Q: The target is a cupin from Mycobacteriaceae: MSVSAFDARRTGVRRPLLAHAPAEPFGPARIAHWSSAANLDLLGTYLMVFDSTGVSDPWTLAYEESLYVISGEAWIVELAGEDECTSTASVGDLLVITRGATVRYGGMEGTQLLLSIAPVNWDTEGA

The starting binder is a nanobody: QVQLQESGGGLVQAGGSLRLSCAASGNTVGDVSNGWYRQAPGKEREFVAAIRVTGSIYYADSVKGRFTISRDNAKNTVYLQMNSLKPEDTAVYYCASGFRQYWGQGTQVTVSS

Predicted structure:
Amino acid sequence: MSVSAFDARRTGVRRPLLAHAPAEPFGPARIAHWSSAANLDLLGTYLMVFDSTGVSDPWTLAYEESLYVISGEAWIVELAGEDECTSTASVGDLLVITRGATVRYGGMEGTQLLLSIAPVNWDTEGA
Amino acid sequence: QVQLQESGGGLVQAGGSLRLSCAASGNTVGDVSNGWYRQAPGKEREFVAAIRVTGSIYYADSVKGRFTISRDNAKNTVYLQMNSLKPEDTAVYYCASGFRQYWGQGTQVTVSS
Repeated sequence: MSVSAFDARRTGVRRPLLAHAPAEPFGPARIAHWSSAANLDLLGTYLMVFDSTGVSDPWTLAYEESLYVISGEAWIVELAGEDECTSTASVGDLLVITRGATVRYGGMEGTQLLLSIAPVNWDTEGA
Repeated sequence: QVQLQESGGGLVQAGGSLRLSCAASGNTVGDVSNGWYRQAPGKEREFVAAIRVTGSIYYADSVKGRFTISRDNAKNTVYLQMNSLKPEDTAVYYCASGFRQYWGQGTQVTVSS
């Protein structure tokens, strides 16, 4: 493989390491930016870890999200006007959240959630 | 508790430049995502620029190539360098921290023709 062909043929399979993923707080949890080093254009993948049992402030999604429970117990509180609807999830469950929904993220201390969103550059989608 | 204070706004002629500063206390700017937003009279607040905790940077289309967001961890401050300013850039500019959980009070930028 020539040096140019090798560089041009960089594979699409990438292995971003969680241990190096920057994390930041979100309510009772931390969100690690797991896929950030992979430099994806559309997909963002995160690990959300609850440092304490609790529920976040409301957050409105400018993206679609899947939420998979790796461990622990989670509940997502959807706000629709004055109504609230809670969806619970245990290990192995999947919840999906549609673009435009307003939710609070809840979980037991130690809960770990795999979050995937699209688009990852949602900041640019009208705020 | 996190507090944000914008500075650096003012009156400038079209084509000019300004640098806005957002001094943070109660958090470390390098440990969170940060952003700039603006609101013109009679309009909704709109996204301008973001620098995520990862270092990834995003701009609104209307400011790409003219505005640059950056952060200085030693001064705990986020900046918005605004070049080639246009009258349409006139607004109150706000910085936000984290997942837009904390906001500054705003600084007025006025661009005269």

A: All structures and binding effects here are predictions; none of these binders has been made or tested.

Q: Numbering each chain sequentially, what do the binder's CDR2 replacements V53I and Y59E do?

A: Predicted binding is greatly reduced, and the variant has no reliable placement. Val53 sits against target Pro22, Glu24 and His33, while Tyr59 only grazes target Thr124. A longer isoleucine may crowd its site, or the added negative charge may be unwelcome.

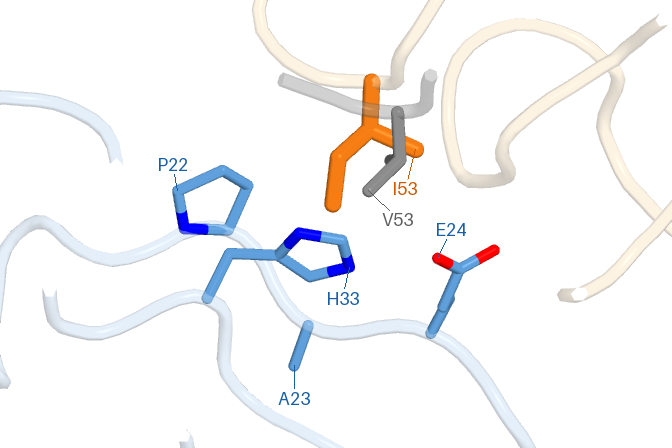
V53I beside target Pro22, Glu24 and His33, with the old side chain gray, the new orange and target residues blue. These views use one predicted model apiece and draw its polar contacts as dashes; the description keeps to bonds found in a majority of the models.

Q: What about G98V and R100Q in CDR3?

A: They are expected to enhance affinity greatly, making this variant the incumbent. Gly98 hardly reaches target Glu24, whereas valine packs against target Trp122. Gln100 gives up arginine's contact with target Trp59 and brushes Pro25. Binder Phe99 also gains target Trp122, while binder Gln101 meets target Trp59 and hydrogen-bonds to the Pro58 backbone. Better hydrophobic burial is a plausible reason, though neither replacement is isolated.

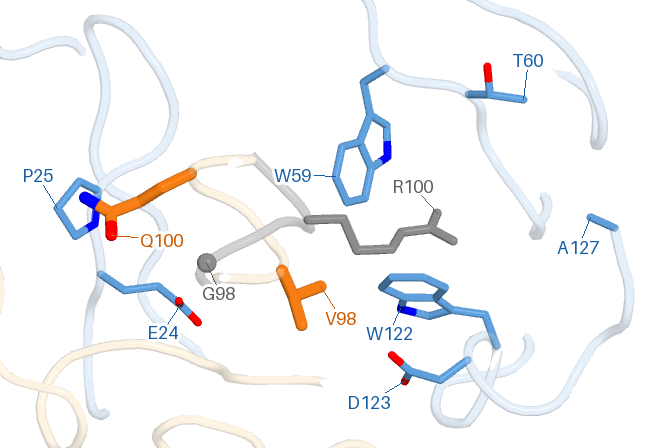
G98V and R100Q with target Glu24, Pro25, Trp59 and Trp122.

Q: From that incumbent, how do Y58D in CDR2 and V98A fare?

A: Predicted binding is sharply reduced. Asp58 loses tyrosine's packing on target Asn121, and the smaller Ala98 no longer reaches target Trp122. Binder Arg52 also loses its hydrogen bond to the target's Val120 backbone. New contacts elsewhere, including binder Tyr37 bonding to the target's Asp123 backbone, apparently cannot compensate.

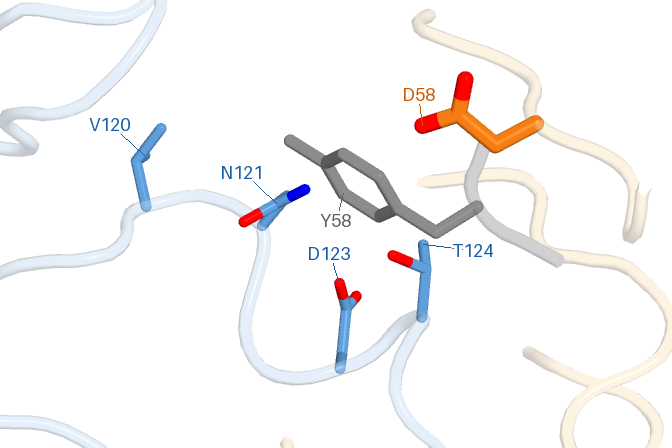
Y58D near target Asn121, Asp123 and Thr124.

Q: And D31P in CDR1 with T54M in CDR2?

A: The pair is expected to reduce affinity substantially, and the binder docks differently. Thr54 nestles against target Pro22, His33 and Ser36; methionine instead meets Ala37 and Asn39. Position 31 remains peripheral. Methionine's length or proline's rigidity could drive the shift.

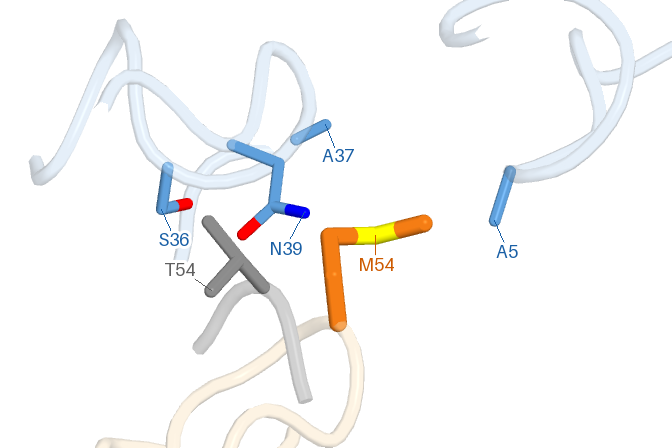
T54M near target Ser36, Ala37 and Asn39, with the old binder laid onto the new pose.

Q: What happens with A50P and R52G in CDR2?

A: Predicted binding is greatly reduced, with no dependable docking. Ala50 merely skims target Asp123, but Arg52 forms a salt bridge with it and hydrogen-bonds to the target's Val120 backbone. Glycine can supply neither side-chain interaction, and proline may distort the binder's strand.

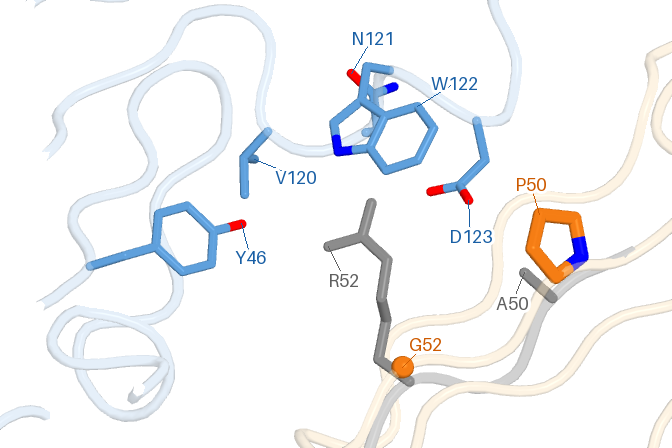
R52G and A50P near target Val120 and Asp123, superimposed on the earlier pose.

Q: How about D31A with V98Y?

A: A large reduction in affinity is expected, and the binder's position becomes uncertain. Asp31 lies only loosely along target Ala23 to Pro25, so the likelier problem is tyrosine outgrowing valine's space beside target Trp122.

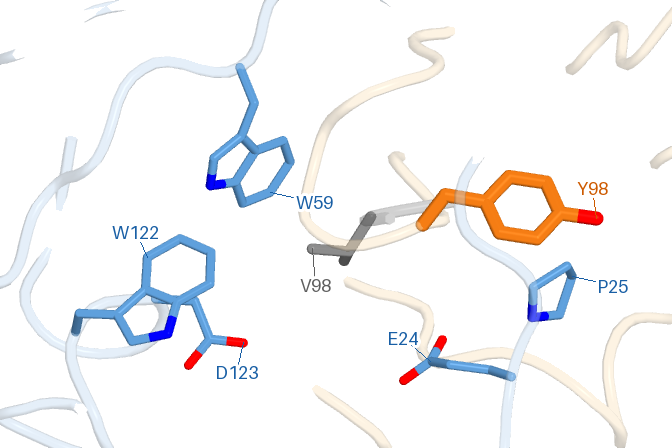
V98Y near target Glu24, Trp59 and Trp122.

Q: What follows from V32D in CDR1 and V98W?

A: Predicted binding is again much reduced, without a credible pose. Binder Val32 lightly touches target Glu24 and Pro25, so aspartate could bring like charges together. Tryptophan may also be too bulky beside target Trp122.

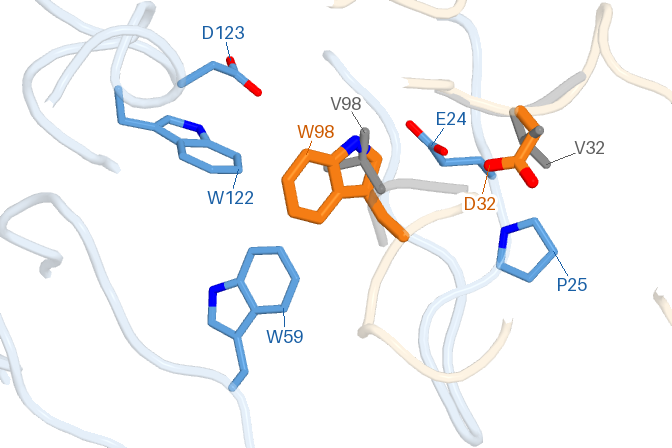
V98W and V32D near target Glu24, Pro25 and Trp122, superimposed on the earlier pose.

Q: What do Y58N and V98L do?

A: They are expected to reduce affinity markedly. Asn58 packs on target Thr124 rather than Asn121. Leu98 leaves target Trp122 and only brushes Trp59 and Asp123, while binder Arg52 loses its bond to target Val120. Leucine is hydrophobic like valine, so shape seems to matter too.

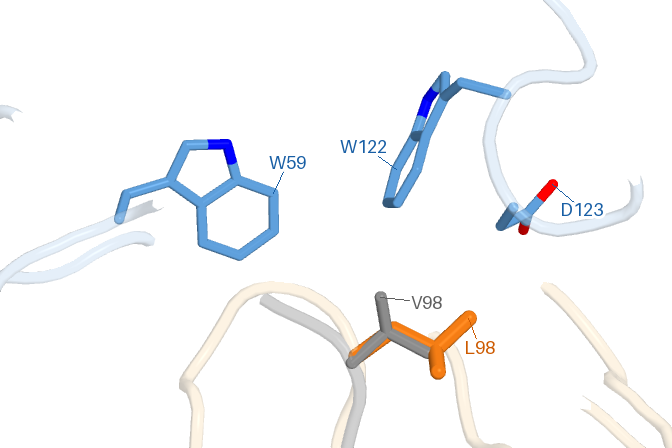
V98L with target Trp59, Trp122 and Asp123.

Q: And Y58N with S33K in CDR1?

A: Predicted binding is strongly reduced, and no clear binding mode emerges. Binder Ser33 hydrogen-bonds to target Glu24 through both backbone and side chain. Lysine offers a complementary charge but may be too long for that arrangement, and the ring at binder position 58 is also gone.

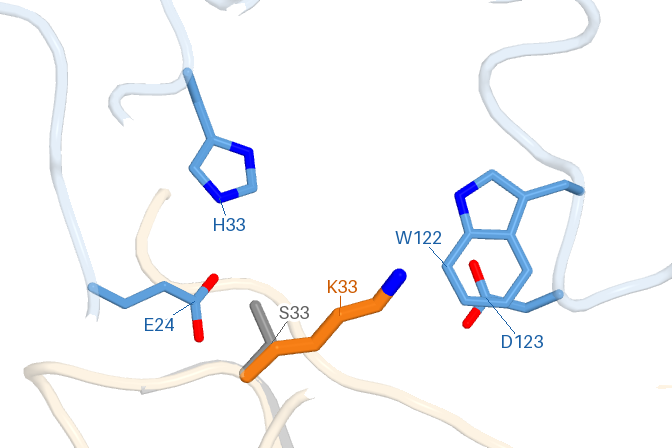
S33K near target Glu24 and His33, superimposed on the earlier pose.

Q: How does the variant with V32A and Y58F compare?

A: Predicted binding is reduced, though less severely. Phe58 keeps target Asn121 and adds Thr124, and binder Gln100 now packs on target Pro25. Ala32 loses a faint contact with that proline. These contacts do not explain the decline well; the missing hydroxyl or reduced CDR1 bulk might contribute.

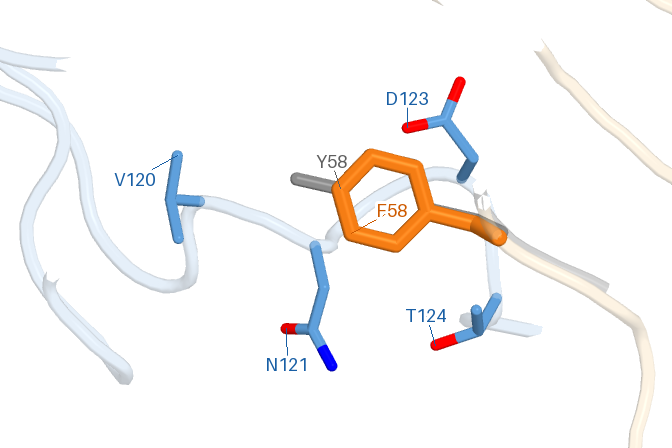
Y58F beside target Asn121 and Thr124.

Q: What about R52N with Y58L?

A: Affinity is expected to be greatly reduced, with no trustworthy placement. Neutral, short Asn52 cannot reproduce arginine's salt bridge to target Asp123, and leucine lacks the flat ring that rests on target Asn121.

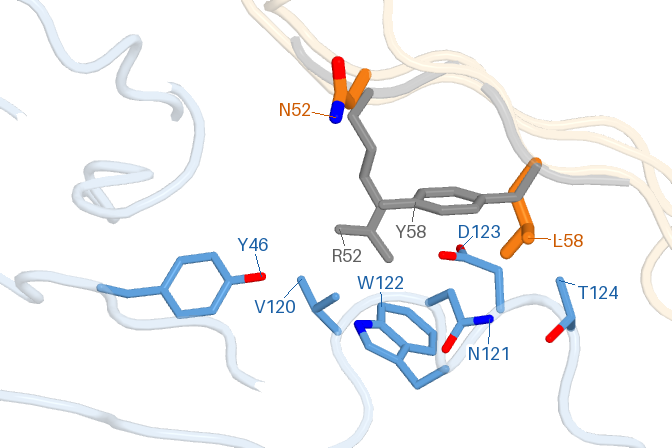
Y58L and R52N near target Val120, Asn121 and Asp123, superimposed on the earlier pose.

Q: And S33R with Q101L in CDR3?

A: Predicted binding is heavily reduced, leaving the docking unresolved. Arginine, like lysine, may overfill serine's place at target Glu24. Leucine could in principle cover target Trp59, but cannot make glutamine's side-chain hydrogen bond to the target's Pro58 backbone.

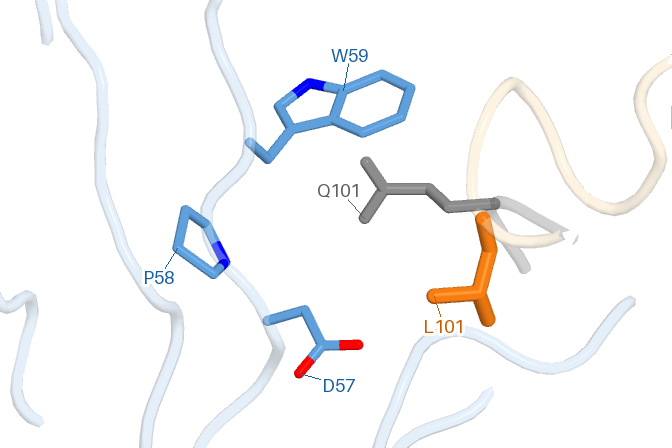
Q101L near target Pro58 and Trp59, superimposed on the earlier pose.

Q: What comes of R52L and Y58V?

A: These are expected to reduce affinity greatly, and the binder finds no convincing pose. Leucine offers no polar partner for target Asp123 or the Val120 backbone, and valine probably falls short of target Asn121.

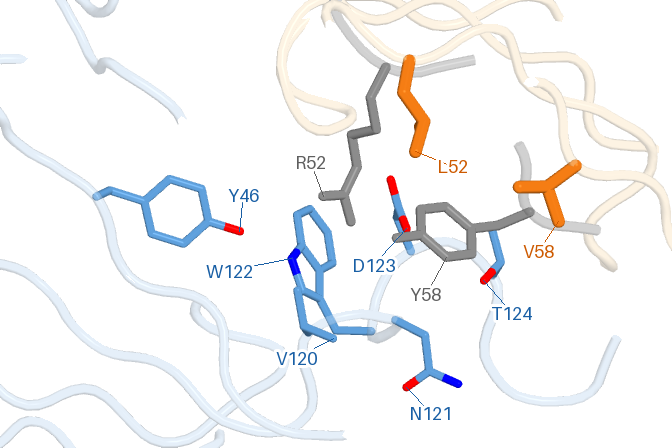
R52L and Y58V with target Val120, Asn121 and Asp123.

Q: How do Y59K and V98R fare?

A: Predicted binding is reduced by a wide margin, with no reliable orientation. Binder Tyr59 has little contact to lose at target Thr124, so a long, charged arginine in valine's nonpolar site by target Trp122 is the more obvious suspect.

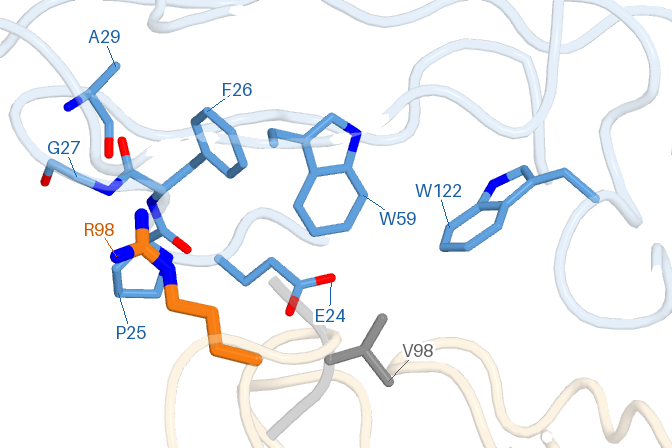
V98R near target Glu24, Trp59 and Trp122, superimposed on the earlier pose.

Q: What about D31S with Y58W?

A: A steep reduction in affinity is expected, and the placement is uncertain. Serine replaces a residue that scarcely touches the target. Tryptophan stays aromatic, but its larger ring system may not fit against target Asn121.

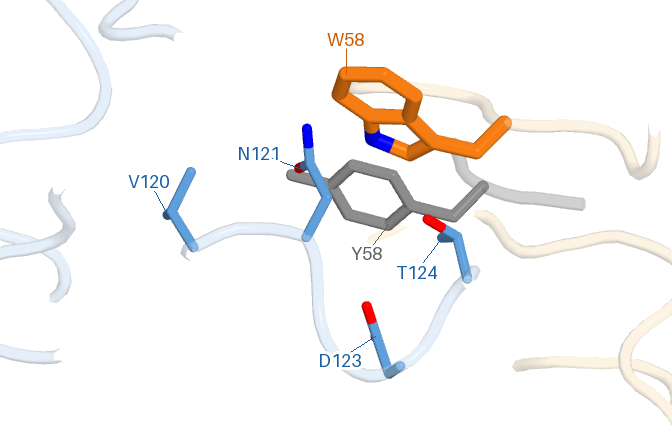
Y58W near target Asn121 and Thr124.

Q: And D31N with S56I in CDR2?

A: Predicted binding is improved, and this variant becomes the incumbent. Asn31 keeps aspartate's light contact with target Ala23 to Pro25, while Ile56 brushes target Ser36, where serine had no steady contact. Binder Phe99 gains target His33, and binder Gln100 hydrogen-bonds to target Glu24 and the Pro25 backbone. Removing a negative charge near Glu24 may help, but the credit cannot be divided.

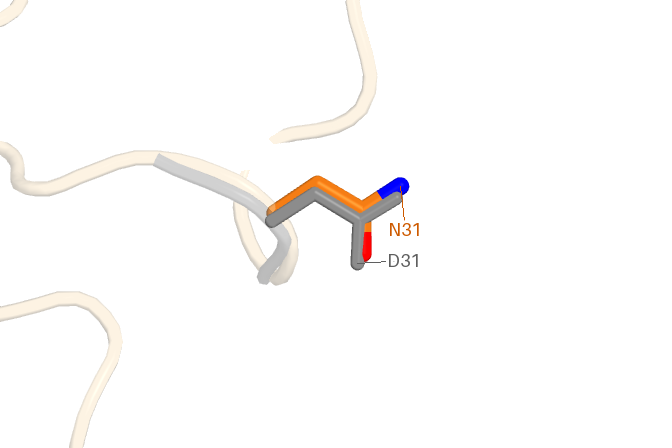
D31N, with no target residue close enough to draw.

Q: On that incumbent, what do Y58W and F99V do?

A: Predicted binding is greatly reduced, without a dependable pose. Binder Phe99 in CDR3 lies among target Glu24, Phe26, Ile31, His33, Trp59 and Trp122, and valine probably leaves much of this pocket empty. Tryptophan may also disturb Tyr58's fit on target Asn121 and Thr124.

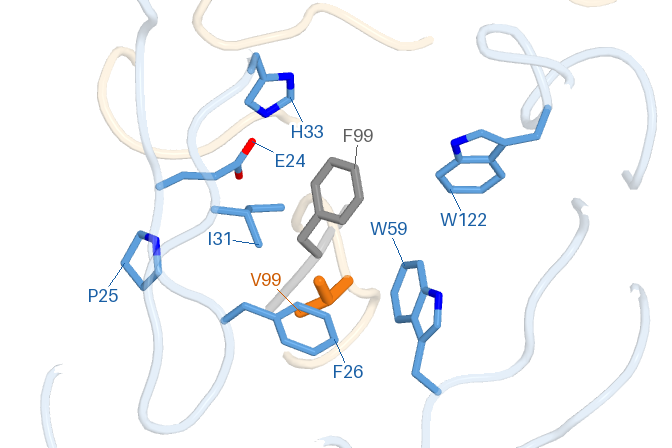
F99V amid target Phe26, Ile31, His33, Trp59 and Trp122, superimposed on the earlier pose.

Q: What about T54K with V98W?

A: They are expected to reduce affinity sharply, and no clear docking results. Both put large side chains where compact ones fit: Thr54 against target Pro22, His33 and Ser36, and Val98 against target Trp122. Crowding at either site could be responsible.

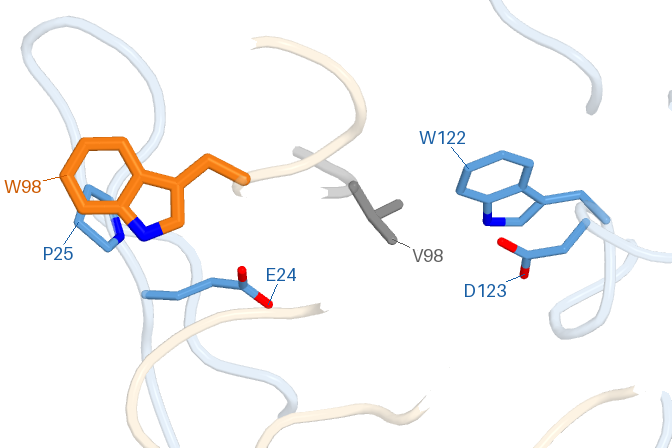
V98W near target Glu24 and Trp122, superimposed on the earlier pose.

Q: Which design is best overall?

A: The one carrying D31N, S56I, G98V and R100Q. Its predicted binding is greatly improved over the start, with a confidently modelled interface: QVQLQESGGGLVQAGGSLRLSCAASGNTVGNVSNGWYRQAPGKEREFVAAIRVTGIIYYADSVKGRFTISRDNAKNTVYLQMNSLKPEDTAVYYCASVFQQYWGQGTQVTVSS

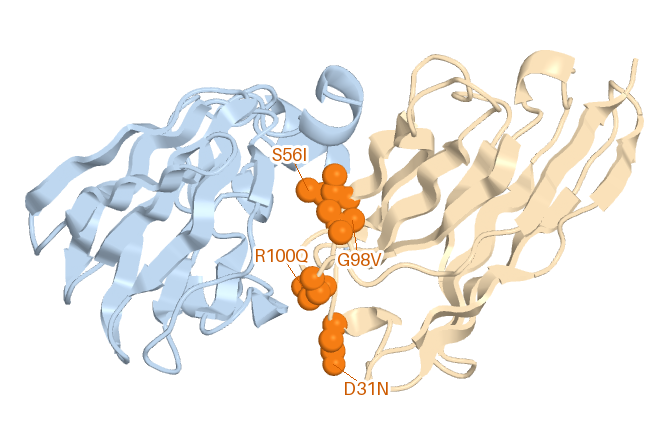
The final complex, target pale blue and binder pale orange, with side chains that differ from the start as orange spheres.

Q: What does this target want from a binder?

A: The predictions favor a CDR3 with Phe99 filling the target's largely aromatic pocket, compact Val98 against target Trp122, Gln100 hydrogen-bonding to target Glu24 and Pro25, and Gln101 on target Trp59. They also favor small, polar Ser33 at target Glu24 and long, positive Arg52 at target Asp123 and Val120. Compact Val53 and Thr54 cover target Pro22 and His33, while the rings of Tyr58 and framework Phe47 cover target Asn121, Asp123 and Thr124. Asn31 and Ile56 are favored together at the edge.

The predictions argue against enlarging binder positions 33, 54 or 98, shrinking 98 or 99, removing Arg52's charge, or replacing Tyr58. Because every variant pairs its replacements, each individual preference remains an inference.